Antibody mutations against a DUF5615 domain-containing protein

A lysine on a target helix, met by a cluster of the antibody's aspartates, is the most distinctive residue of this site. The target is a bacterial DUF5615 domain-containing protein, and the binder is an antibody Fv.

Target sequence: MKVLLDECVPRKFAALLPGHSVTTVVQAGWKGIANGELLKTASENFDVFISVDRNISFQLNVYAVPVAIIVIHSLSTRLKDIQKFAPAVLKILEQPLTKNFYHVGD

Starting design: VH: EVQLVESGGGLVQPGGSLRLSCAASGFTFSKYDMHWVRQAPGKGLEWVSAINSDGDFTYYADSVKGRFTISRDNSKNTLYLQMNSLRAEDTAVYYCARLFSISNGIITYDAVWGQGTLVTVSS VL: DIQMTQSPSSLSASVGDRVTITCQASQDIDEDVNWYQQKPGKAPKLLIYDSTKLQTGVPSRFSGSGSGTDFTFTISSLQPEDIATYYCQQDHSEKFTFGQGTKVEIK

Backbone model:
């Protein structure tokens, strides 16, 4: 799948997603863009967006979700603290996805 | 044997242009991000620019942005740096480097540097 | 951009001494710090990656530690061949940055 990593996801998390084409928000030139605008733009070229922002579902309650979104729930967003969730993220990526939220973590 | 060989350095006047080349061998060039790093005489290392493995994304230090253009030709295993509007402070040894890279879910931490090519900007 | 502040700028020590060099990042960069050795007229050589991991073929007297913003590079027993300038470098972002360098000399 074509995966977009949110700005706050450690870019080295991409190495834990073998078999997928992973791009960061910074690589795409979309640093600092608000979530609504970001997700609309992402839906044109990406299958899934991965974020650590637990509030993203509340921010999008009034709008249709334009792309599948995986939210990693962790107190720390450092690679060493979220890398344990990579198997669960891979499992989600290997199934048919709908334009909805998928939750991983604590 | 993994090797990087820079060429194209020389003496150039302020405001002039120069194109550096870096020939890569011994590895699959198209799988790796590539970098230019420079070092002014007697000074420390300064990162200059990077380009991702397929060439879609480029990054520049603020000191060179708008004047330098990084590019690559994966069919020729060659990295380039087009340097325009050169200034005296651009005088340095320029290194081609393969540094940290993510490709198809694999992180590469190995570092490979060329020997460097000297650029002198002087009237 | 992420700034890397390295100290000291130079030091002089005897063979066998323990040498410590520090580097501070302007923001939290996890463990995304590398340490390079550069001898005069030569390209830099990677010694330590990911803050603590020793590159293949590098002597075990070299070590690194730290996470977040504060990082340390140590030579446990300085040897004559360790005369060089040492640099920290971050790869946390797509735009890399180097510390200013620390020149190590034998007294």
């Amino acid at each position: 799948m074509k995966v977009l990593l949110d700005e706050c996801v450690p870019r080295k998390f991409a190495a834990l997603l073998p078999g997928h084409s992973v791009t960061t928000v910074v690589q795409a030139g979309w640093k600092g863009i608000a979530n609504g605008e970001l997700l609309k733009t992402a839906s044109e070229n990406f299958d899934v967006f991965i974020s650590v922002d637990r509030n993203i579902s509340f921010q999008l309650n009034v709008y249709a979700v334009p792309v599948a979104i995986i939210v990693i729930h962790s107190l720390s967003t450092r690679l060493k603290d979220i890398q344990k969730f990579a198997p669960a993220v891979l499992k989600i990526l290997e199934q048919p996805l709908t334009k909805n939220f998928y939750h991983v973590g604590d | 044997e993994v090797q990087l060989v820079e060429s194209g350095g020389g003496l150039v006047q302020p405001g002039g242009s120069l194109r550096l080349s870096c020939a890569a061998s011994g590895f699959t060039f198209s799988k790796y991000d590539m970098h230019w790093v420079r070092q002014a005489p007697g000074k420390g290392l300064e990162w200059v620019s990077a380009i991702n493995s397929d060439g879609d994304f480029t990054y520049y230090a603020d000191s060179v942005k708008g004047r330098f253009t990084i590019s690559r030709d994966n069919s020729k295993n060659t990295l380039y740096l087009q340097m325009n509007s050169l200034r005296a402070e651009d005088t340095a040894v320029y290194y081609c480097a393969r540094l940290f890279s993510i490709s198809n879910g694999i992180i590469t931490y190995d570092a490979v540097w060329g020997q460097g090519t000297l650029v002198t900007v002087s009237s | 951009d992420i700034q890397m502040t390295q100290s000291p700028s130079s030091l002089s020590a005897s063979v066998g001494d323990r040498v410590t060099i520090t580097c501070q990042a302007s923001q939290d960069i996890d463990e995304d710090v590398n340490w390079y050795q550069q001898k005069p007229g030569k390209a830099p050589k990677l010694l330590i990656y990911d803050s603590t991991k020793l590159q293949t073929g590098v002597p075990s007297r070299f070590s690194g530690s730290g996470s977040g913003t504060d990082f340390t590079f140590t030579i446990s027993s300085l040897q004559p061949e360790d005369i060089a300038t040492y640099y920290c470098q971050q790869d946390h972002s797509e735009k890399f940055t180097f510390g200013q360098g620390t020149k190590v000399e034998i007294k």

None of these binders has been made or assayed, so all structures and outcomes are computed. H: and L: mark the antibody's heavy and light chains, and unprefixed residues belong to the target. Numbering is sequential along each chain.

The lysine is K12, which forms salt bridges with L:D32, L:D50 and L:D91. CDR-H3 lies against R11, K12, A14 and A15, while CDR-L1 faces R78. Each candidate is compared with the parent sequence, the best design up to that point.

Problem: Might H:F57Y+H:N104S make this antibody a weaker binder?

Solution: Not weaker, just about equivalent in the prediction. In CDR-H2, tyrosine keeps the phenylalanine's contact with Q27 and adds T23 and A28, apparently to little effect. Neither asparagine nor serine at H:104 touches the target steadily. The parent sequence stays.

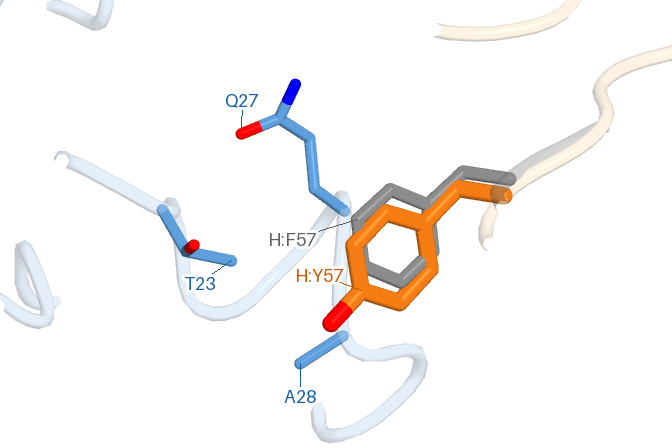
H:F57Y is shown with T23, Q27 and A28, with the old side chain gray, the new one orange and target residues blue. The close-ups each come from a single predicted structure, whose polar contacts are dashed; a bond that most other predictions lack is treated as absent in the text.

Problem: How is binding affected by H:Y109E+L:D30R?

Solution: Negatively, by prediction. H:Y109 in CDR-H3 grazes K12, and L:D30 in CDR-L1 rests against R78. The candidate has no reliable pose, so its contacts are unknown. An arginine facing R78 could be repelled, though the tyrosine's loss may also matter. Both mutations are dropped.

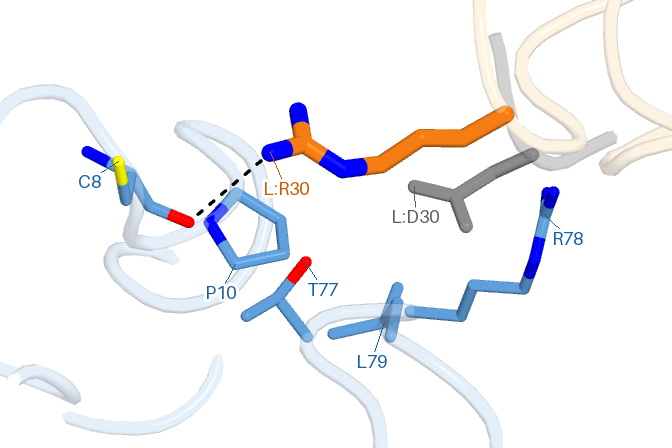
L:D30R is shown with P10, T77, R78 and L79.

Problem: Does binding get worse or better with H:F100M+L:D30E?

Solution: Better, the model suggests. Glutamate keeps the negative charge beside R78, and its extra reach plausibly allows the new hydrogen bond to the L79 backbone. In CDR-H3, H:M100 retains the phenylalanine's contact with K12 but not R11, and H:Y109 gains a hydrogen bond to K12. Either mutation could be responsible, and both enter the parent sequence.

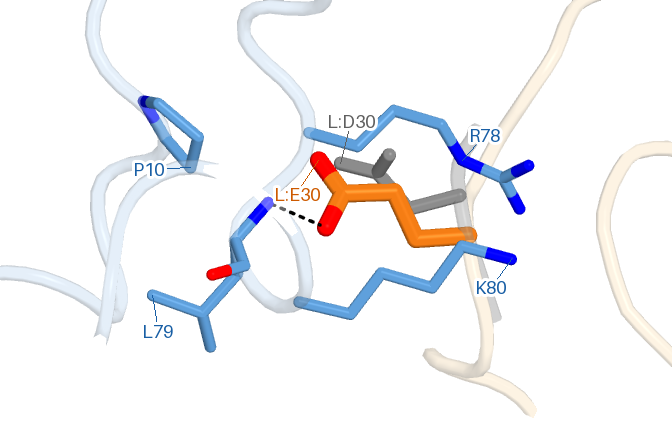
L:D30E is shown with P10, R78, L79 and K80.

Problem: True or false: L:D91G+L:F96T would outperform the parent sequence in binding.

Solution: False, it is predicted to underperform. Glycine keeps this CDR-L3 position's backbone hydrogen bond to R11 but cannot form the salt bridge with K12. L:F96 only brushes R11, and threonine makes no lasting contact. The missing charge is the likelier cause. Neither mutation is kept.

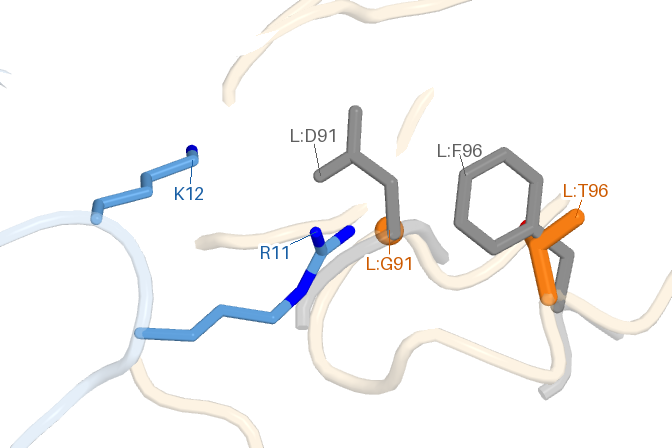
L:D91G and L:F96T are shown with R11 and K12.

Problem: Would H:F57L+L:D91V be expected to raise or lower binding?

Solution: Lower it, by prediction. Valine also preserves the backbone bond to R11 while giving up the K12 salt bridge, and H:Y109 loses its bond to K12. H:L57 touches Q27 but no longer T23. L:E94 trades packing against R11 and V26 for a salt bridge with R11, which apparently cannot compensate. The parent sequence stands.

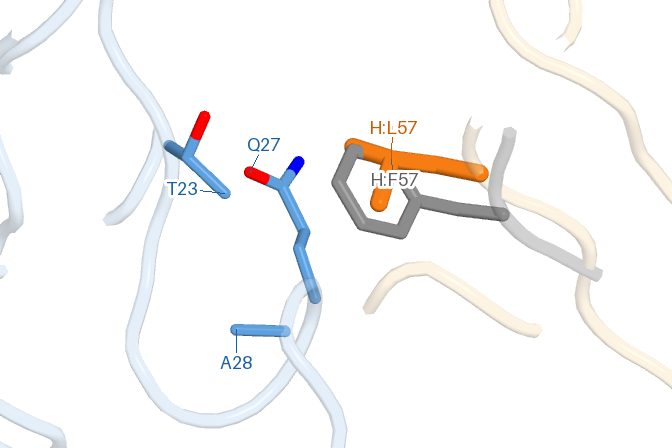
H:F57L is shown with T23, Q27 and A28.

Problem: Predict the consequence of H:I106R+L:F96A for target engagement.

Solution: Stronger engagement is predicted. H:I106 in CDR-H3 hardly reaches A15, whereas H:R106 forms a backbone-to-backbone hydrogen bond with it, and H:N104 gains a bond to the G19 backbone. This suggests a better-seated loop more than a use for arginine's charge. L:A96 gives up the faint R11 contact, and L:E94 lets go of T24 and V26. Both mutations are carried forward, their shares unresolved.

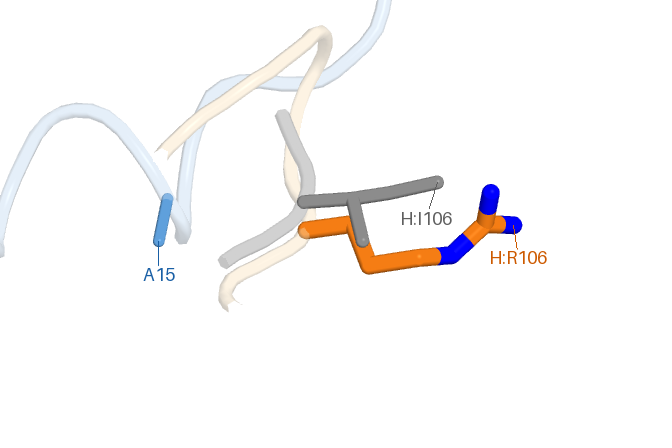
H:I106R is shown with A15.

Problem: Does H:G105L+L:E31D make this a weaker binder?

Solution: Yes, a much weaker one in the model. H:G105 in CDR-H3 skims the stretch from A14 to P18. With leucine the pose shifts: H:L105 meets P87 and L90, while H:I102 leaves R11, K12 and A14. L:D31 in CDR-L1 keeps the salt bridge with K80, so added bulk at H:105 is the stronger suspect. The candidate is set aside.

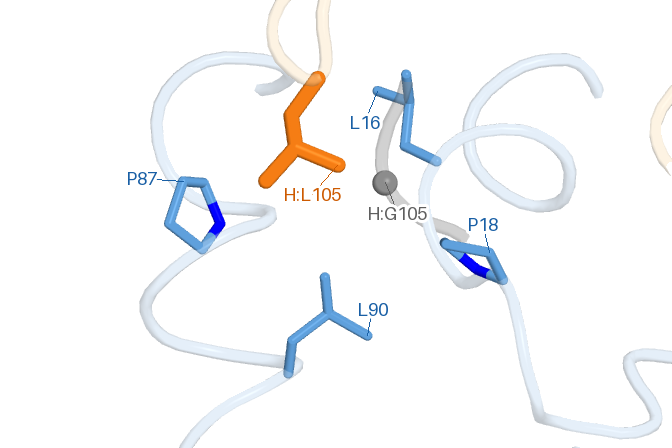
H:G105L is shown with L16, P18, P87 and L90, the old binder laid onto the new pose.

Problem: What does H:Y59D+L:E94D do to binding?

Solution: It is predicted to improve it. In CDR-L3, L:E94 merely lies against R11, but the shorter aspartate forms a salt bridge with it and a hydrogen bond to Q27, suggesting a better-placed carboxylate. In CDR-H2, H:D59 loses the tyrosine's light touch on Q27, and H:F57 leaves T23. The contacts point to L:D94, though it is not tested alone. Both mutations join the parent sequence.

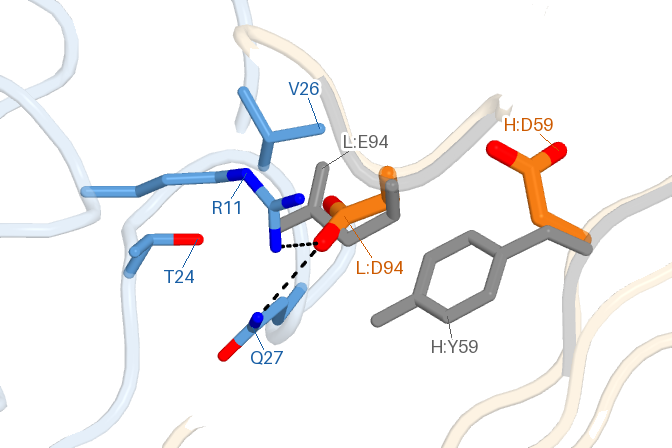
L:E94D and H:Y59D are shown with R11, T24, V26 and Q27.

Problem: Is binding worse or better with H:G105K+L:D91R?

Solution: Far worse, by prediction, and no dependable pose emerges. Lysine adds a long side chain where glycine skims the target, and arginine puts a positive charge in place of an acid paired with K12. Crowding and repulsion are both plausible. Neither mutation is retained.

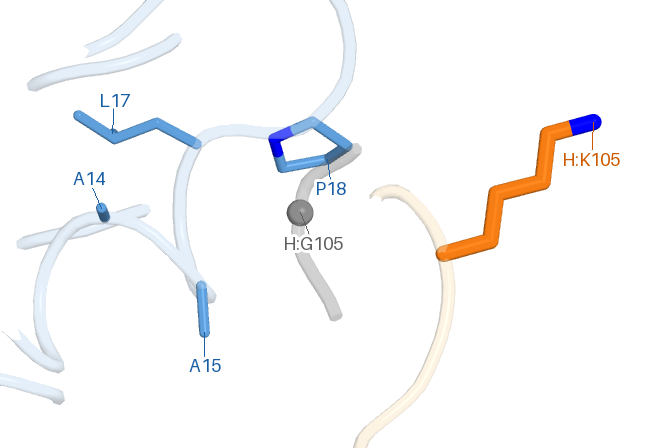
H:G105K is shown with A14, A15, L17 and P18, the variant laid onto the earlier design's pose.

Problem: True or false: H:F57Y+H:G105W would outbind the parent sequence.

Solution: False, it is predicted to fall far short. H:Y57 still contacts Q27. Tryptophan, like leucine, lands on P87 and L90 in a shifted pose. H:I102 loses K12 and A14, and L:E31 takes over the R78 salt bridge from L:D28. Since H:F57Y appears earlier in a tie, tryptophan is the probable cause. The parent sequence remains.

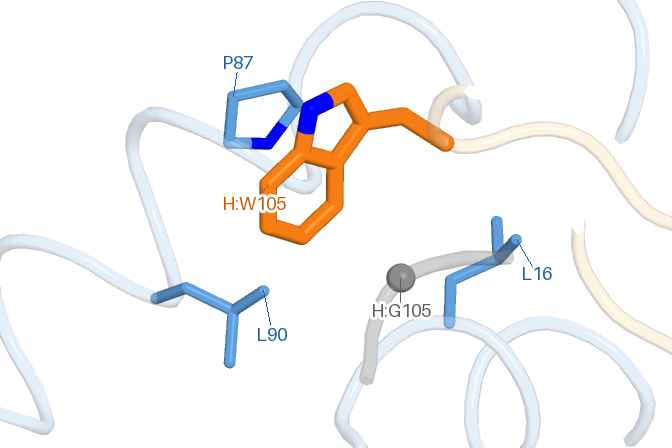
H:G105W is shown with L16, P87 and L90, the old binder laid onto the new pose.

Problem: Should H:F57Q+L:S93D be expected to raise or lower binding?

Solution: Lower it sharply, the model says. H:Q57 stays against Q27 and adds a hydrogen bond to its backbone. L:D93 in CDR-L3 keeps the serine's backbone bond to R11. L:E31 gains a salt bridge with R78, while L:D94 loses its bond to Q27. These contacts do not explain so large a drop. Both mutations are discarded.

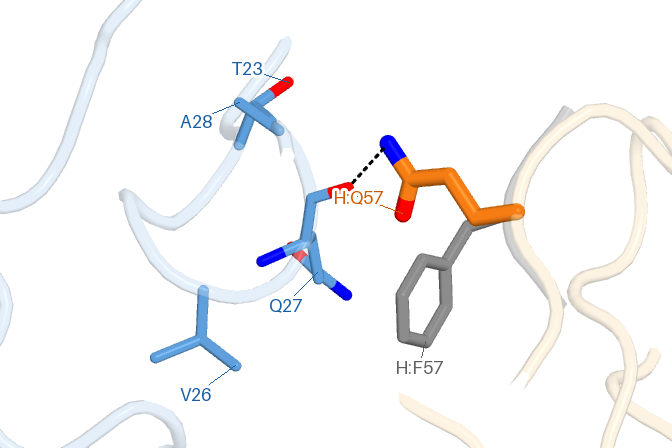
H:F57Q is shown with T23, V26, Q27 and A28.

Problem: Predict how H:I102W+L:S93R changes target engagement.

Solution: Much weaker engagement is expected. H:I102 in CDR-H3 nestles against R11, K12, A14 and A15, but tryptophan keeps only R11, perhaps because its ring is too broad. L:R93 loses the backbone bond to R11 and just brushes E7 and R11. H:Y109 also loses its bond to K12. Both mutations may contribute, and neither is kept.

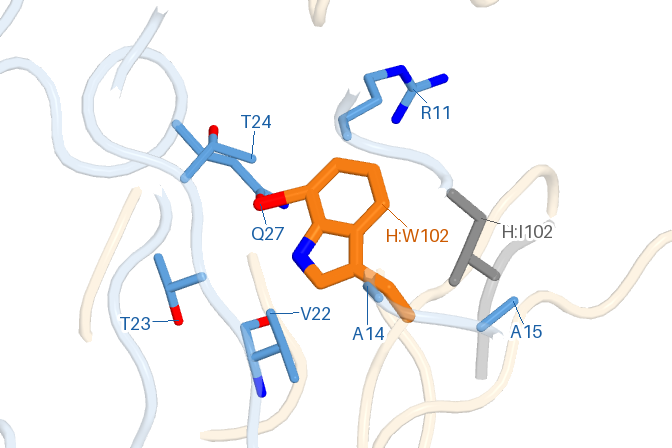
H:I102W is shown with R11, A14, A15 and Q27.

Problem: Would H:I102Y+L:D28I leave this a weaker binder?

Solution: Yes, predicted to be far weaker. Tyrosine retains only A15, again suggesting that an aromatic ring fits this helix poorly. In CDR-L1, L:I28 loses the aspartate's salt bridge with R78 and finds no steady contact. The two losses cannot be separated. The parent sequence is unchanged.

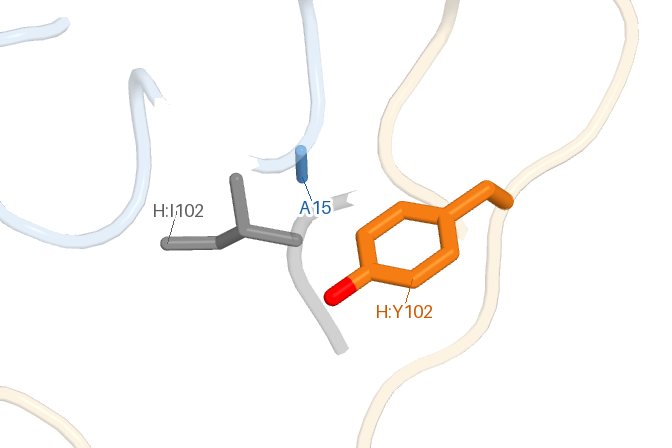
H:I102Y is shown with A15, the old binder laid onto the new pose.

Problem: How does binding respond to H:G105V+L:D94Y?

Solution: Negatively, in the model. Tyrosine replaces the R11 salt bridge and Q27 hydrogen bond with glancing contacts. H:V105 only grazes A15, and H:I102 slips off A14. New contacts from H:F57 to V26 and from H:N104 to the H20 backbone seem insufficient to offset this. The candidate is dropped.

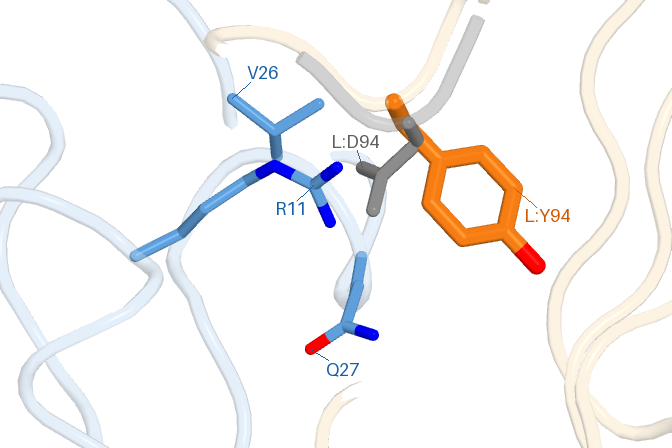
L:D94Y is shown with R11, V26 and Q27.

Problem: Does H:F57T+H:G105M make binding worse or better?

Solution: Much worse, by prediction. H:T57 still touches Q27, but the pose shifts, H:M105 just grazes P18, and H:I102 again loses A14. Even a flexible side chain seems hard to fit at H:105, though losing the H:F57 ring may contribute. Neither mutation is adopted.

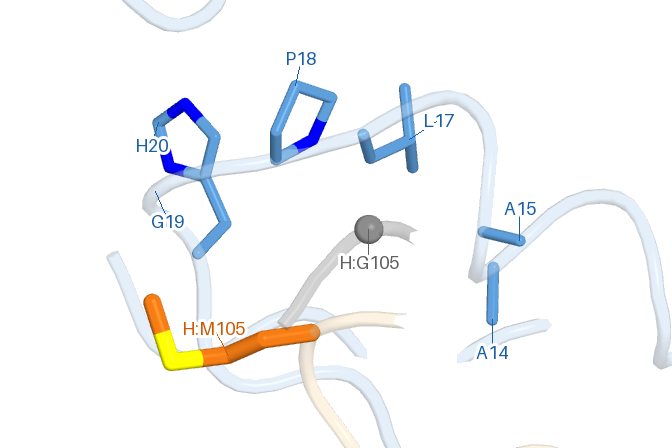
H:G105M is shown with A14, A15, L17 and P18.

The best design overall carries H:Y59D+H:F100M+H:I106R+L:D30E+L:E94D+L:F96A. It is predicted to bind far better than the starting design, with a confidently modelled interface.

Final design: VH: EVQLVESGGGLVQPGGSLRLSCAASGFTFSKYDMHWVRQAPGKGLEWVSAINSDGDFTDYADSVKGRFTISRDNSKNTLYLQMNSLRAEDTAVYYCARLMSISNGRITYDAVWGQGTLVTVSS VL: DIQMTQSPSSLSASVGDRVTITCQASQDIEEDVNWYQQKPGKAPKLLIYDSTKLQTGVPSRFSGSGSGTDFTFTISSLQPEDIATYYCQQDHSDKATFGQGTKVEIK

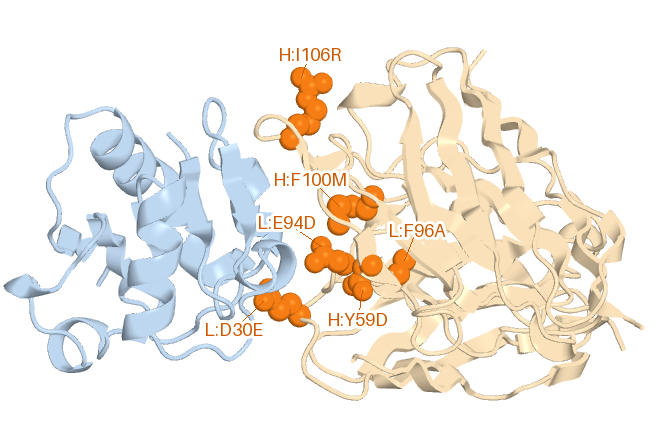
The whole final complex is shown with the target pale blue, the binder pale orange and side chains that differ from the start as orange spheres.

The predictions favor acidic light-chain residues facing this target's positive charges: aspartates at L:32, L:50 and L:91 for K12, L:D94 for R11 and Q27, L:D28 and L:E30 beside R78, and L:E31 for K80. They also favor keeping the backbone hydrogen bonds from L:D91, L:H92 and L:S93 to R11, and the bond from H:Y109 to K12. On the heavy chain, they favor isoleucines at H:102 and H:107 against the helix around A15, an aromatic ring at H:57 against Q27, and glycine at H:105, where there seems to be little room.

The predictions argue against any side chain at H:105, large rings at H:102, charged residues at L:93, and neutralizing or reversing the acids that meet R11, K12 and R78. Because every candidate pairs two mutations, these preferences are inferences, firmest where a pattern repeats, as at H:105 and L:91.